# Side-chain replacements in a minibinder against a bacterial cupin protein

The surface covered by this 73-residue minibinder lies on a bacterial cupin type-2 domain-containing protein. It includes an exposed strand near the target's C terminus, neighbouring strands bearing aromatic and charged side chains, and a loop and short helix near the N terminus. All structures and outcomes described here were computed, and none was measured in an experiment.

Target sequence: MIIDPKDVPIQTGTNYPEPFKSMVAGRSRQRLGNFAGLKNFGVNLVKLEPGSYSALRHWHSHQDEFIYVLEGELTLITDEGEQILTAGMAAGFPAGEANGHHLVNRSSVVGIYLEVGDRTPNDVGTYPDEPGFLTKPSPDGVTREFTYQDGKLS

Starting binder sequence: QAPTVEFFKDGGLRLRIPTSLLPDDDPPGPGNIDLAFIVAWKHMTPAEREKLIAWMKEHLPERYERLKAAFAQ

Co-folded model of the target and the binder:
């Protein structure tokens, strides 16, 4: 299916009050893959205003991630350090590699990138900058679990 | 479907949040952990809210201080 981005809903912000409304205001996403009915991976067009982050810094146990920068200057932050990415540059993050990553726009112009993430089941999201928290998608894909200390009984 | 909270004996906690109530469902954006607490709070009973406050004061006191104004809204 051919996708015209003008036909794809733009997801921005939240209806929740401050400070949360401001925290997410600088990122917008269009879910191109979902619009086309793709099932096995997500493909999103993302715009980051100056000062905005792509996500909490994270890595995945089972899901590959890939990004391709289309416009602007975006700083990739990983466990190895920081790297500026510009148009035509890409980064891949293999499943199971414990390398926390995200993008931040430290420039004065909007940054635009394509993000691709697979939907391999039984994935666990880990957040190096939020110790003690994990996330898991539900099997049905309609809920997200946020677990502190994984919830196991002693 | 409503958000849920589960408390564990070892001091753990689990929030289940419908993806329709989050601005970003994969991966979580900046502040989405804080937002998950706020979304869950708004759907909690008074008893669950008292338990969450006590739990956060014990396990995540700095996060409780950051979120308490939003809980009051």
């Amino acid at each position: 299916m051919i996708i015209d981005p003008k036909d794809v809903p733009i997801q921005t912000g939240t209806n929740y009050p401050e400070p949360f409304k401001s925290m997410v205001a600088g990122r917008s996403r269009q879910r191109l893959g979902n619009f086309a009915g793709l099932k096995n991976f997500g493909v999103n067009l993302v715009k980051l205003e100056p000062g905005s982050y792509s996500a909490l810094r994270h890595w995945h146990s089972h899901q590959d991630e890939f990004i391709y920068v289309l416009e602007g200057e975006l700083t990739l932050i990983t466990d190895e350090g920081e790297q500026i990415l510009t148009a035509g540059m890409a980064a891949g993050f293999p499943a199971g590699e414990a390398n926390g990553h995200h993008l931040v726009n430290r420039s004065s112009v909007v940054g635009i990138y394509l993000e691709v993430g697979d939907r391999t089941p039984n994935d666990v999201g880990t957040y190096p900058d939020e110790p003690g928290f994990l996330t898991k998608p539900s099997p049905d894909g309609v809920t997200r679990e946020f677990t502190y200390q994984d919830g196991k009984l002693s | 479907q409503a958000p849920t909270v589960e408390f564990f004996k070892d001091g753990g906690l689990r929030l289940r949040i419908p993806t329709s109530l989050l601005p970003d469902d994969d991966p979580p954006g900046p502040g989405n952990i804080d937002l998950a607490f706020i979304v869950a709070w708004k759907h909690m009973t008074p008893a669950e809210r008292e338990k969450l406050i006590a739990w956060m004061k014990e396990h995540l006191p700095e996060r409780y201080e950051r979120l308490k104004a939003a809980f009051a809204q």

In the starting design, binder Leu13, Leu15, Ile17 and Thr19 made backbone hydrogen bonds with target Tyr148, Phe146, Arg144 and Val142, respectively. A long binder loop then crossed the target and led into the first helix, which rested against target Tyr16, Phe20, Phe133 and Phe146. Each mutant was built on and compared with the reference, meaning the best design up to that point.

Mutant 1. The model said that P28Y greatly strengthened the interface with the target. In the binder's long loop, Pro28 had rested against target Tyr127. Tyr28 kept that contact, extended to target His58, His60, Gly125 and Thr135, and formed a backbone hydrogen bond with target Leu56. Nearby, binder Asp26 gained a salt bridge to target Arg27. Tyrosine offers both a large ring and the backbone NH that proline lacks, and either may have helped. This mutant became the reference.

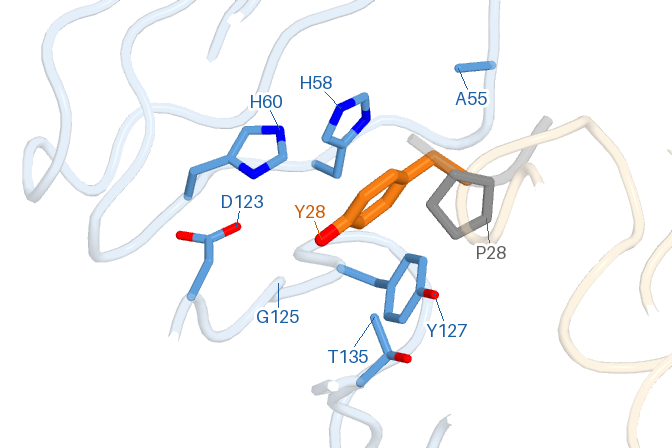
P28Y is shown with target His58, His60, Tyr127 and Thr135, with the old side chain in gray, the new one in orange and target residues in blue. Dashes in these pictures mark polar contacts in a single prediction; the text follows the consensus of the predictions, so the two can differ.

Mutant 2. The predicted consequence of L22Q with G29A was weakened binding. Binder Leu22, in the long loop, had packed against target Arg144, whereas Gln22 hydrogen-bonded to it. Binder Gly29 had only grazed the target, and Ala29 gained a backbone hydrogen bond to the same arginine. The new bonds may not have repaid the loss of leucine's packing or glycine's flexibility, but the two effects could not be separated. Neither replacement was kept.

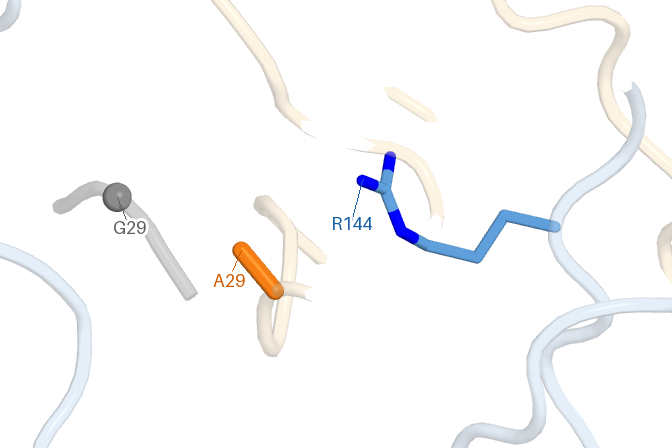
G29A is shown beside target Arg144, with the old binder laid onto the new pose.

Mutant 3. R16Q with I38V likely favored complex formation, according to the model. On the binder's second strand, Arg16 had formed a salt bridge with target Glu145, while Gln16 instead packed against and hydrogen-bonded to target Thr143. In the first helix, the smaller Val38 retained isoleucine's contact with target Phe20. Binder Asp24 also gained contact with target Gln11 and a hydrogen bond to target Asn15. Neither replacement could be credited alone, and both entered the reference.

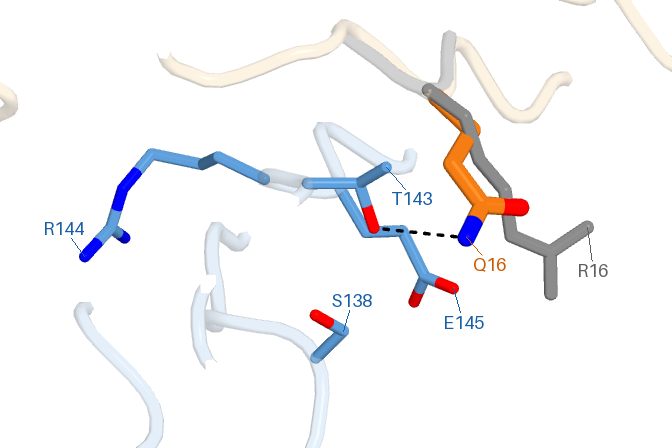
R16Q is shown with target Thr143, Arg144 and Glu145.

Mutant 4. The computed outcome of H59R was no real change in binding to the target. His59, in the binder's second helix, had only brushed target Tyr148 and Asp150, and arginine remained similarly peripheral. Binder Gln16 lost its contacts with target Thr143 at no evident cost, which suggested that they were dispensable. The reference stayed as it was.

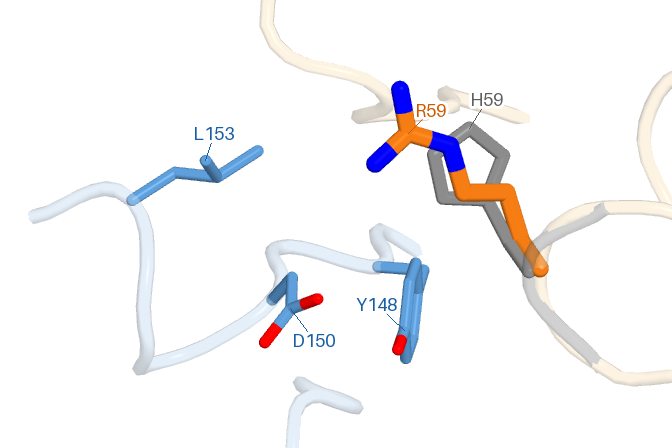
H59R is shown near target Tyr148, Asp150 and Leu153.

Mutant 5. For L35I with R63M, binding was predicted to weaken relative to the reference. In the binder's first helix, Ile35 touched target Tyr16, Pro17 and Phe20, just as leucine had. In the third helix, Met63 kept arginine's contact with target Phe133 but lost its salt bridge to target Glu130. The missing charge was a plausible cause, although isoleucine branches close to the backbone and may also have suited the helix less well. The pair was dropped.

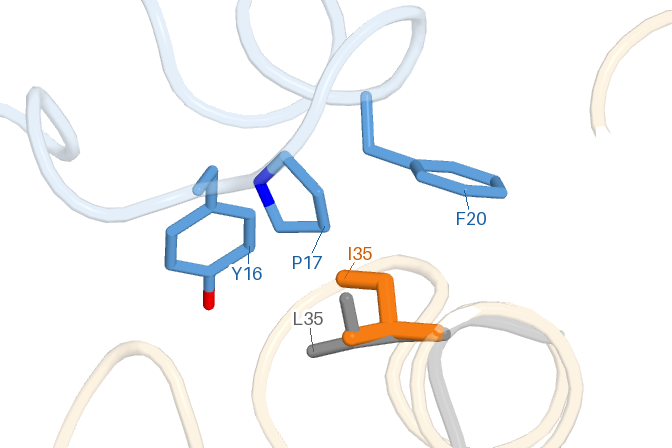
L35I is shown against target Tyr16, Pro17 and Phe20.

Mutant 6. The model indicated that D26L weakened the interface. Asp26, in the binder's long loop, had formed salt bridges with target Arg27 and Arg29 and had both packed against and hydrogen-bonded to target Tyr16. Leucine found no lasting partner. A hydrocarbon side chain can neither balance positive charge nor accept a hydrogen bond, which probably explained the loss. Asp26 was retained.

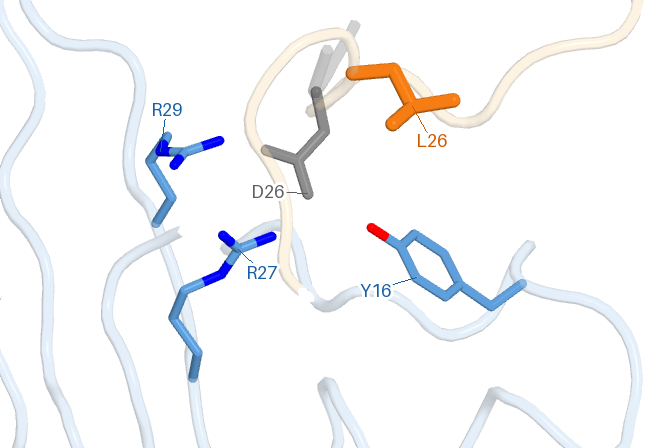
D26L is shown with target Tyr16, Arg27 and Arg29.

Mutant 7. The modelled consequence of P23S was greatly weakened binding. Binder Pro23 had lain against target Asn15 and Tyr16. Serine still touched Tyr16 and made a backbone hydrogen bond with Asn15, but neighbouring binder Asp24 lost its hold on target Gln11 and Asn15. Because proline restricts the backbone, it may have held this part of the long loop in a shape that fitted the target. The replacement was rejected.

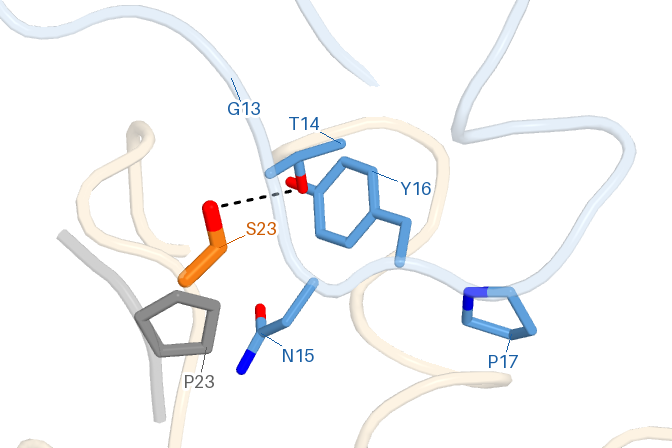
P23S is shown beside the target stretch from Gly13 to Pro17.

Mutant 8. T19N likely left complex formation unaffected, by the model's estimate. Just beyond the binder's second strand, Asn19 reproduced threonine's hydrogen bonds to the backbone of target Val142 and its packing against target Val142 and Thr143. Either small polar side chain appeared able to do this job. The reference kept Thr19.

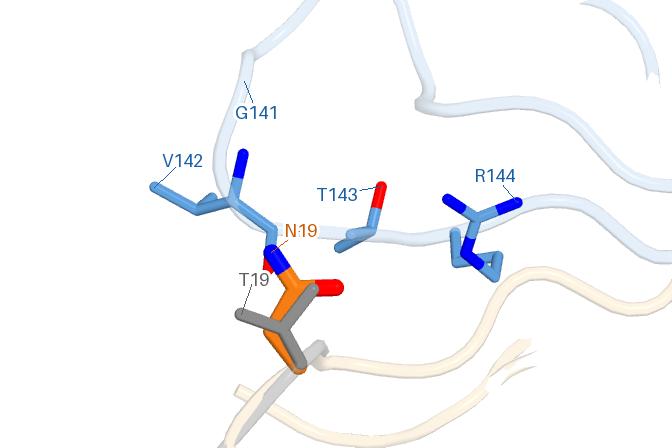
T19N is shown with target Gly141, Val142, Thr143 and Arg144.

Mutant 9. The predicted outcome of P23A with Y28S was a loss of binding to the target. In the binder's long loop, Ala23 gave up proline's contacts with target Asn15 and Tyr16. Ser28 preserved the backbone bond to target Leu56 and the contact with His58, but no longer reached target His60, Gly125, Tyr127 or Thr135. Both replacements removed a ring and its packing, so either could have contributed. Neither was carried forward.

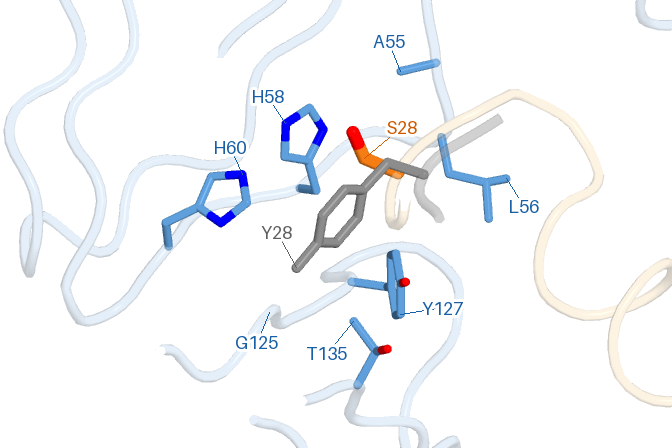
Y28S is shown with target Leu56, His58, His60, Tyr127 and Thr135.

Mutant 10. For D10S, predicted binding was about unchanged relative to the reference. Asp10, in the loop between the binder's strands, had hydrogen-bonded to target Gln149, which serine scarcely reached. That bond had also vanished in several weaker mutants, but this result suggested that its loss did not account for them. Polar groups often gain little by exchanging water for a protein partner. Asp10 stayed.

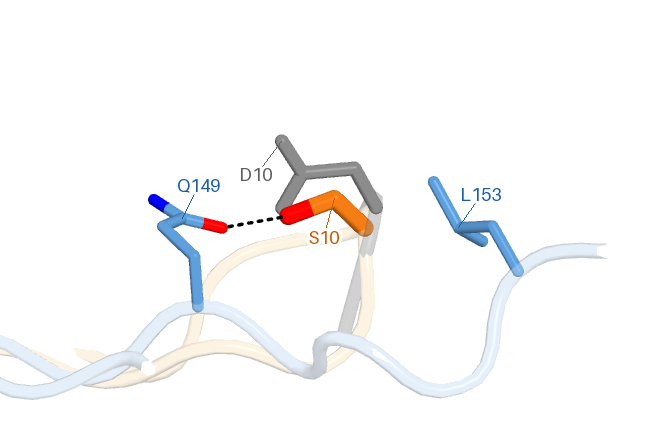
D10S is shown near target Gln149 and Leu153.

Mutant 11. The model said that P30W with I33Y severely weakened the interface. Binder Pro30, in the long loop, had nestled against target Val24, Tyr53, Ser54 and Ala55, whereas tryptophan lay against target Arg144. In the first helix, Tyr33 kept isoleucine's contacts with target Glu130 and Phe133 but lost Leu56 and Tyr127. It gained other packing and hydrogen bonds to the backbone of target Leu134 and Thr135. One or both larger rings probably did not fit the original sites, and the pair was discarded.

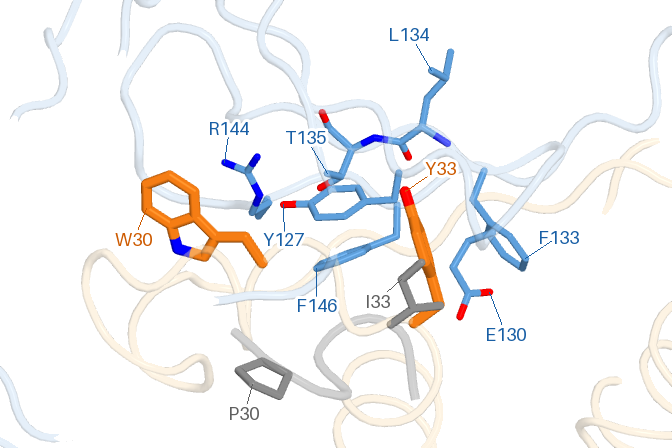
P30W and I33Y are shown with target Tyr127, Glu130, Phe133, Arg144 and Phe146.

Mutant 12. The expected consequence of L22R with D25L was preserved binding. In the binder's long loop, Arg22 lost leucine's packing against target Arg144 and only skimmed target Asn15 and Tyr16. Leu25 exchanged aspartate's salt bridge to target Arg31 for contact with target Phe146. Gains and losses may have cancelled, or both positions may have mattered little. The reference was unchanged.

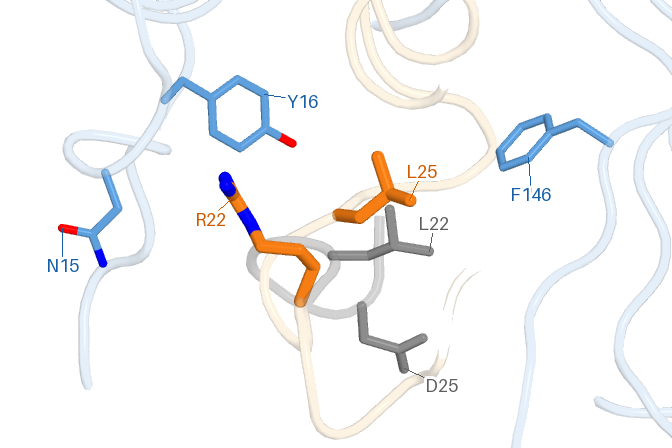
L22R and D25L are shown with target Asn15, Tyr16 and Phe146, with the old binder laid onto the new pose.

Mutant 13. D26T likely disfavored complex formation, as modelled. Threonine lost the binder aspartate's links to target Tyr16, Arg27 and Arg29, making only a glancing contact with target Arg144. With both leucine and a neutral polar residue faring worse here, the carboxylate itself seemed to be what suited the two arginines. Asp26 again remained.

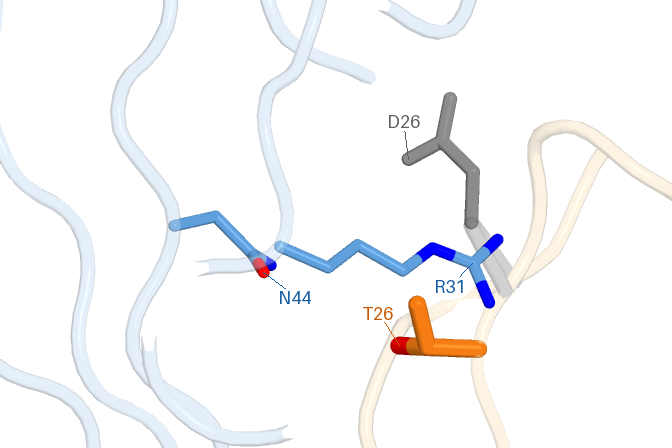
D26T is shown with target Arg31 and Asn44, with the old binder laid onto the new pose.

Mutant 14. The computed outcome of F37L was a loss of binding to the target. Phe37, in the binder's first helix, had packed against target Phe133, while leucine made no consistent contact. Hydrophobic character alone was apparently insufficient, perhaps because leucine lacks the reach and flat face of the aromatic ring. Phe37 was kept.

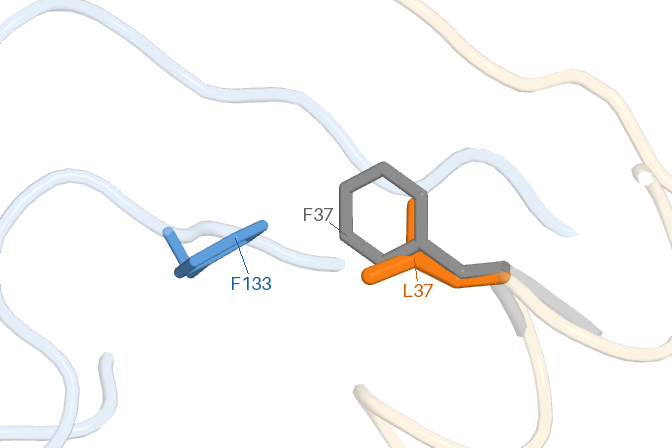
F37L is shown beside target Phe133.

Mutant 15. For P23H, predicted binding was much weaker than that of the reference. Binder His23 kept proline's contact with target Tyr16, leaned on target Thr14 in place of Asn15, and hydrogen-bonded to the backbone of target Gly13. As with serine and the alanine-containing pair, binder Asp24 lost its contacts with target Gln11 and Asn15. The recurring pattern supported a role for proline in shaping the loop, and Pro23 stayed.

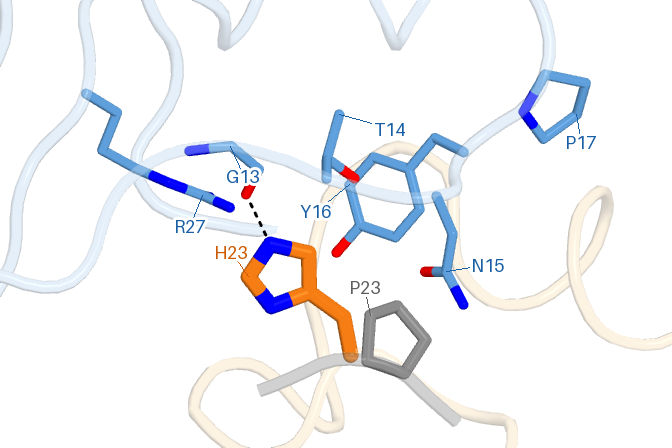
P23H is shown with target Gly13, Thr14, Asn15 and Tyr16.

Mutant 16. The model indicated that N32A strengthened the interface. At this position in the binder's first helix, asparagine and alanine both only grazed target Leu56 and Phe146. Elsewhere, binder Pro27 gained contact with target Phe146, while losses included the salt bridge from binder Asp25 to target Arg31. The contacts did not explain the gain, though alanine's greater preference for helices may have contributed. The replacement was kept.

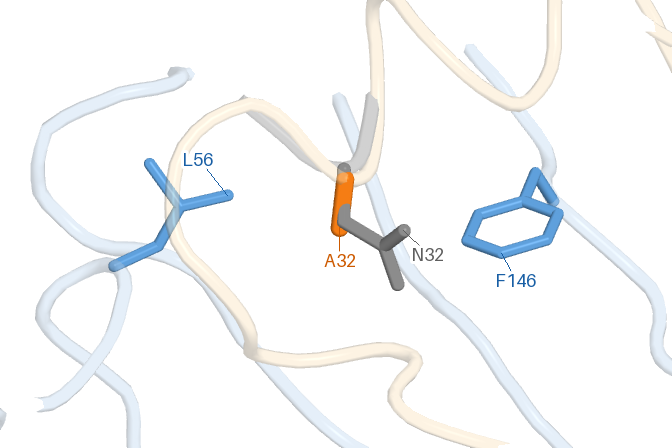
N32A is shown near target Leu56 and Phe146.

The best design overall carried R16Q, P28Y, N32A and I38V. It was predicted to bind far better than the starting design, and its interface was modelled with confidence.

Final binder sequence: QAPTVEFFKDGGLRLQIPTSLLPDDDPYGPGAIDLAFVVAWKHMTPAEREKLIAWMKEHLPERYERLKAAFAQ

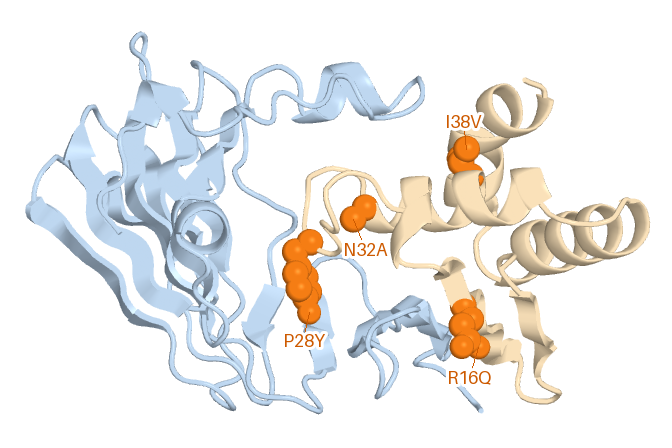
The whole final complex is shown with the target in pale blue, the binder in pale orange and the side chains that differ from the start as orange spheres.

Taken together, the predictions favored a binder that paired its backbone with the target from Val142 to Tyr148 and laid a well-shaped loop across the adjacent surface. In that loop, they favored proline at 23 against target Asn15 and Tyr16, aspartate at 26 facing target Arg27 and Arg29, and tyrosine at 28 among target His58, His60 and Tyr127. In the first helix, they preferred alanine at 32 and phenylalanine at 37, the latter against target Phe133. Support for binder Gln16, Pro30, Ile33, Leu35, Val38 and Arg63 was less direct, since each was tested only in a pair. Binder positions 10, 19 and 59 tolerated the replacements tried. The predictions argued against replacing the loop's Pro23, removing the charge at 26, shrinking the aromatic contacts or placing bulky rings at both 30 and 33, even where a change brought new hydrogen bonds.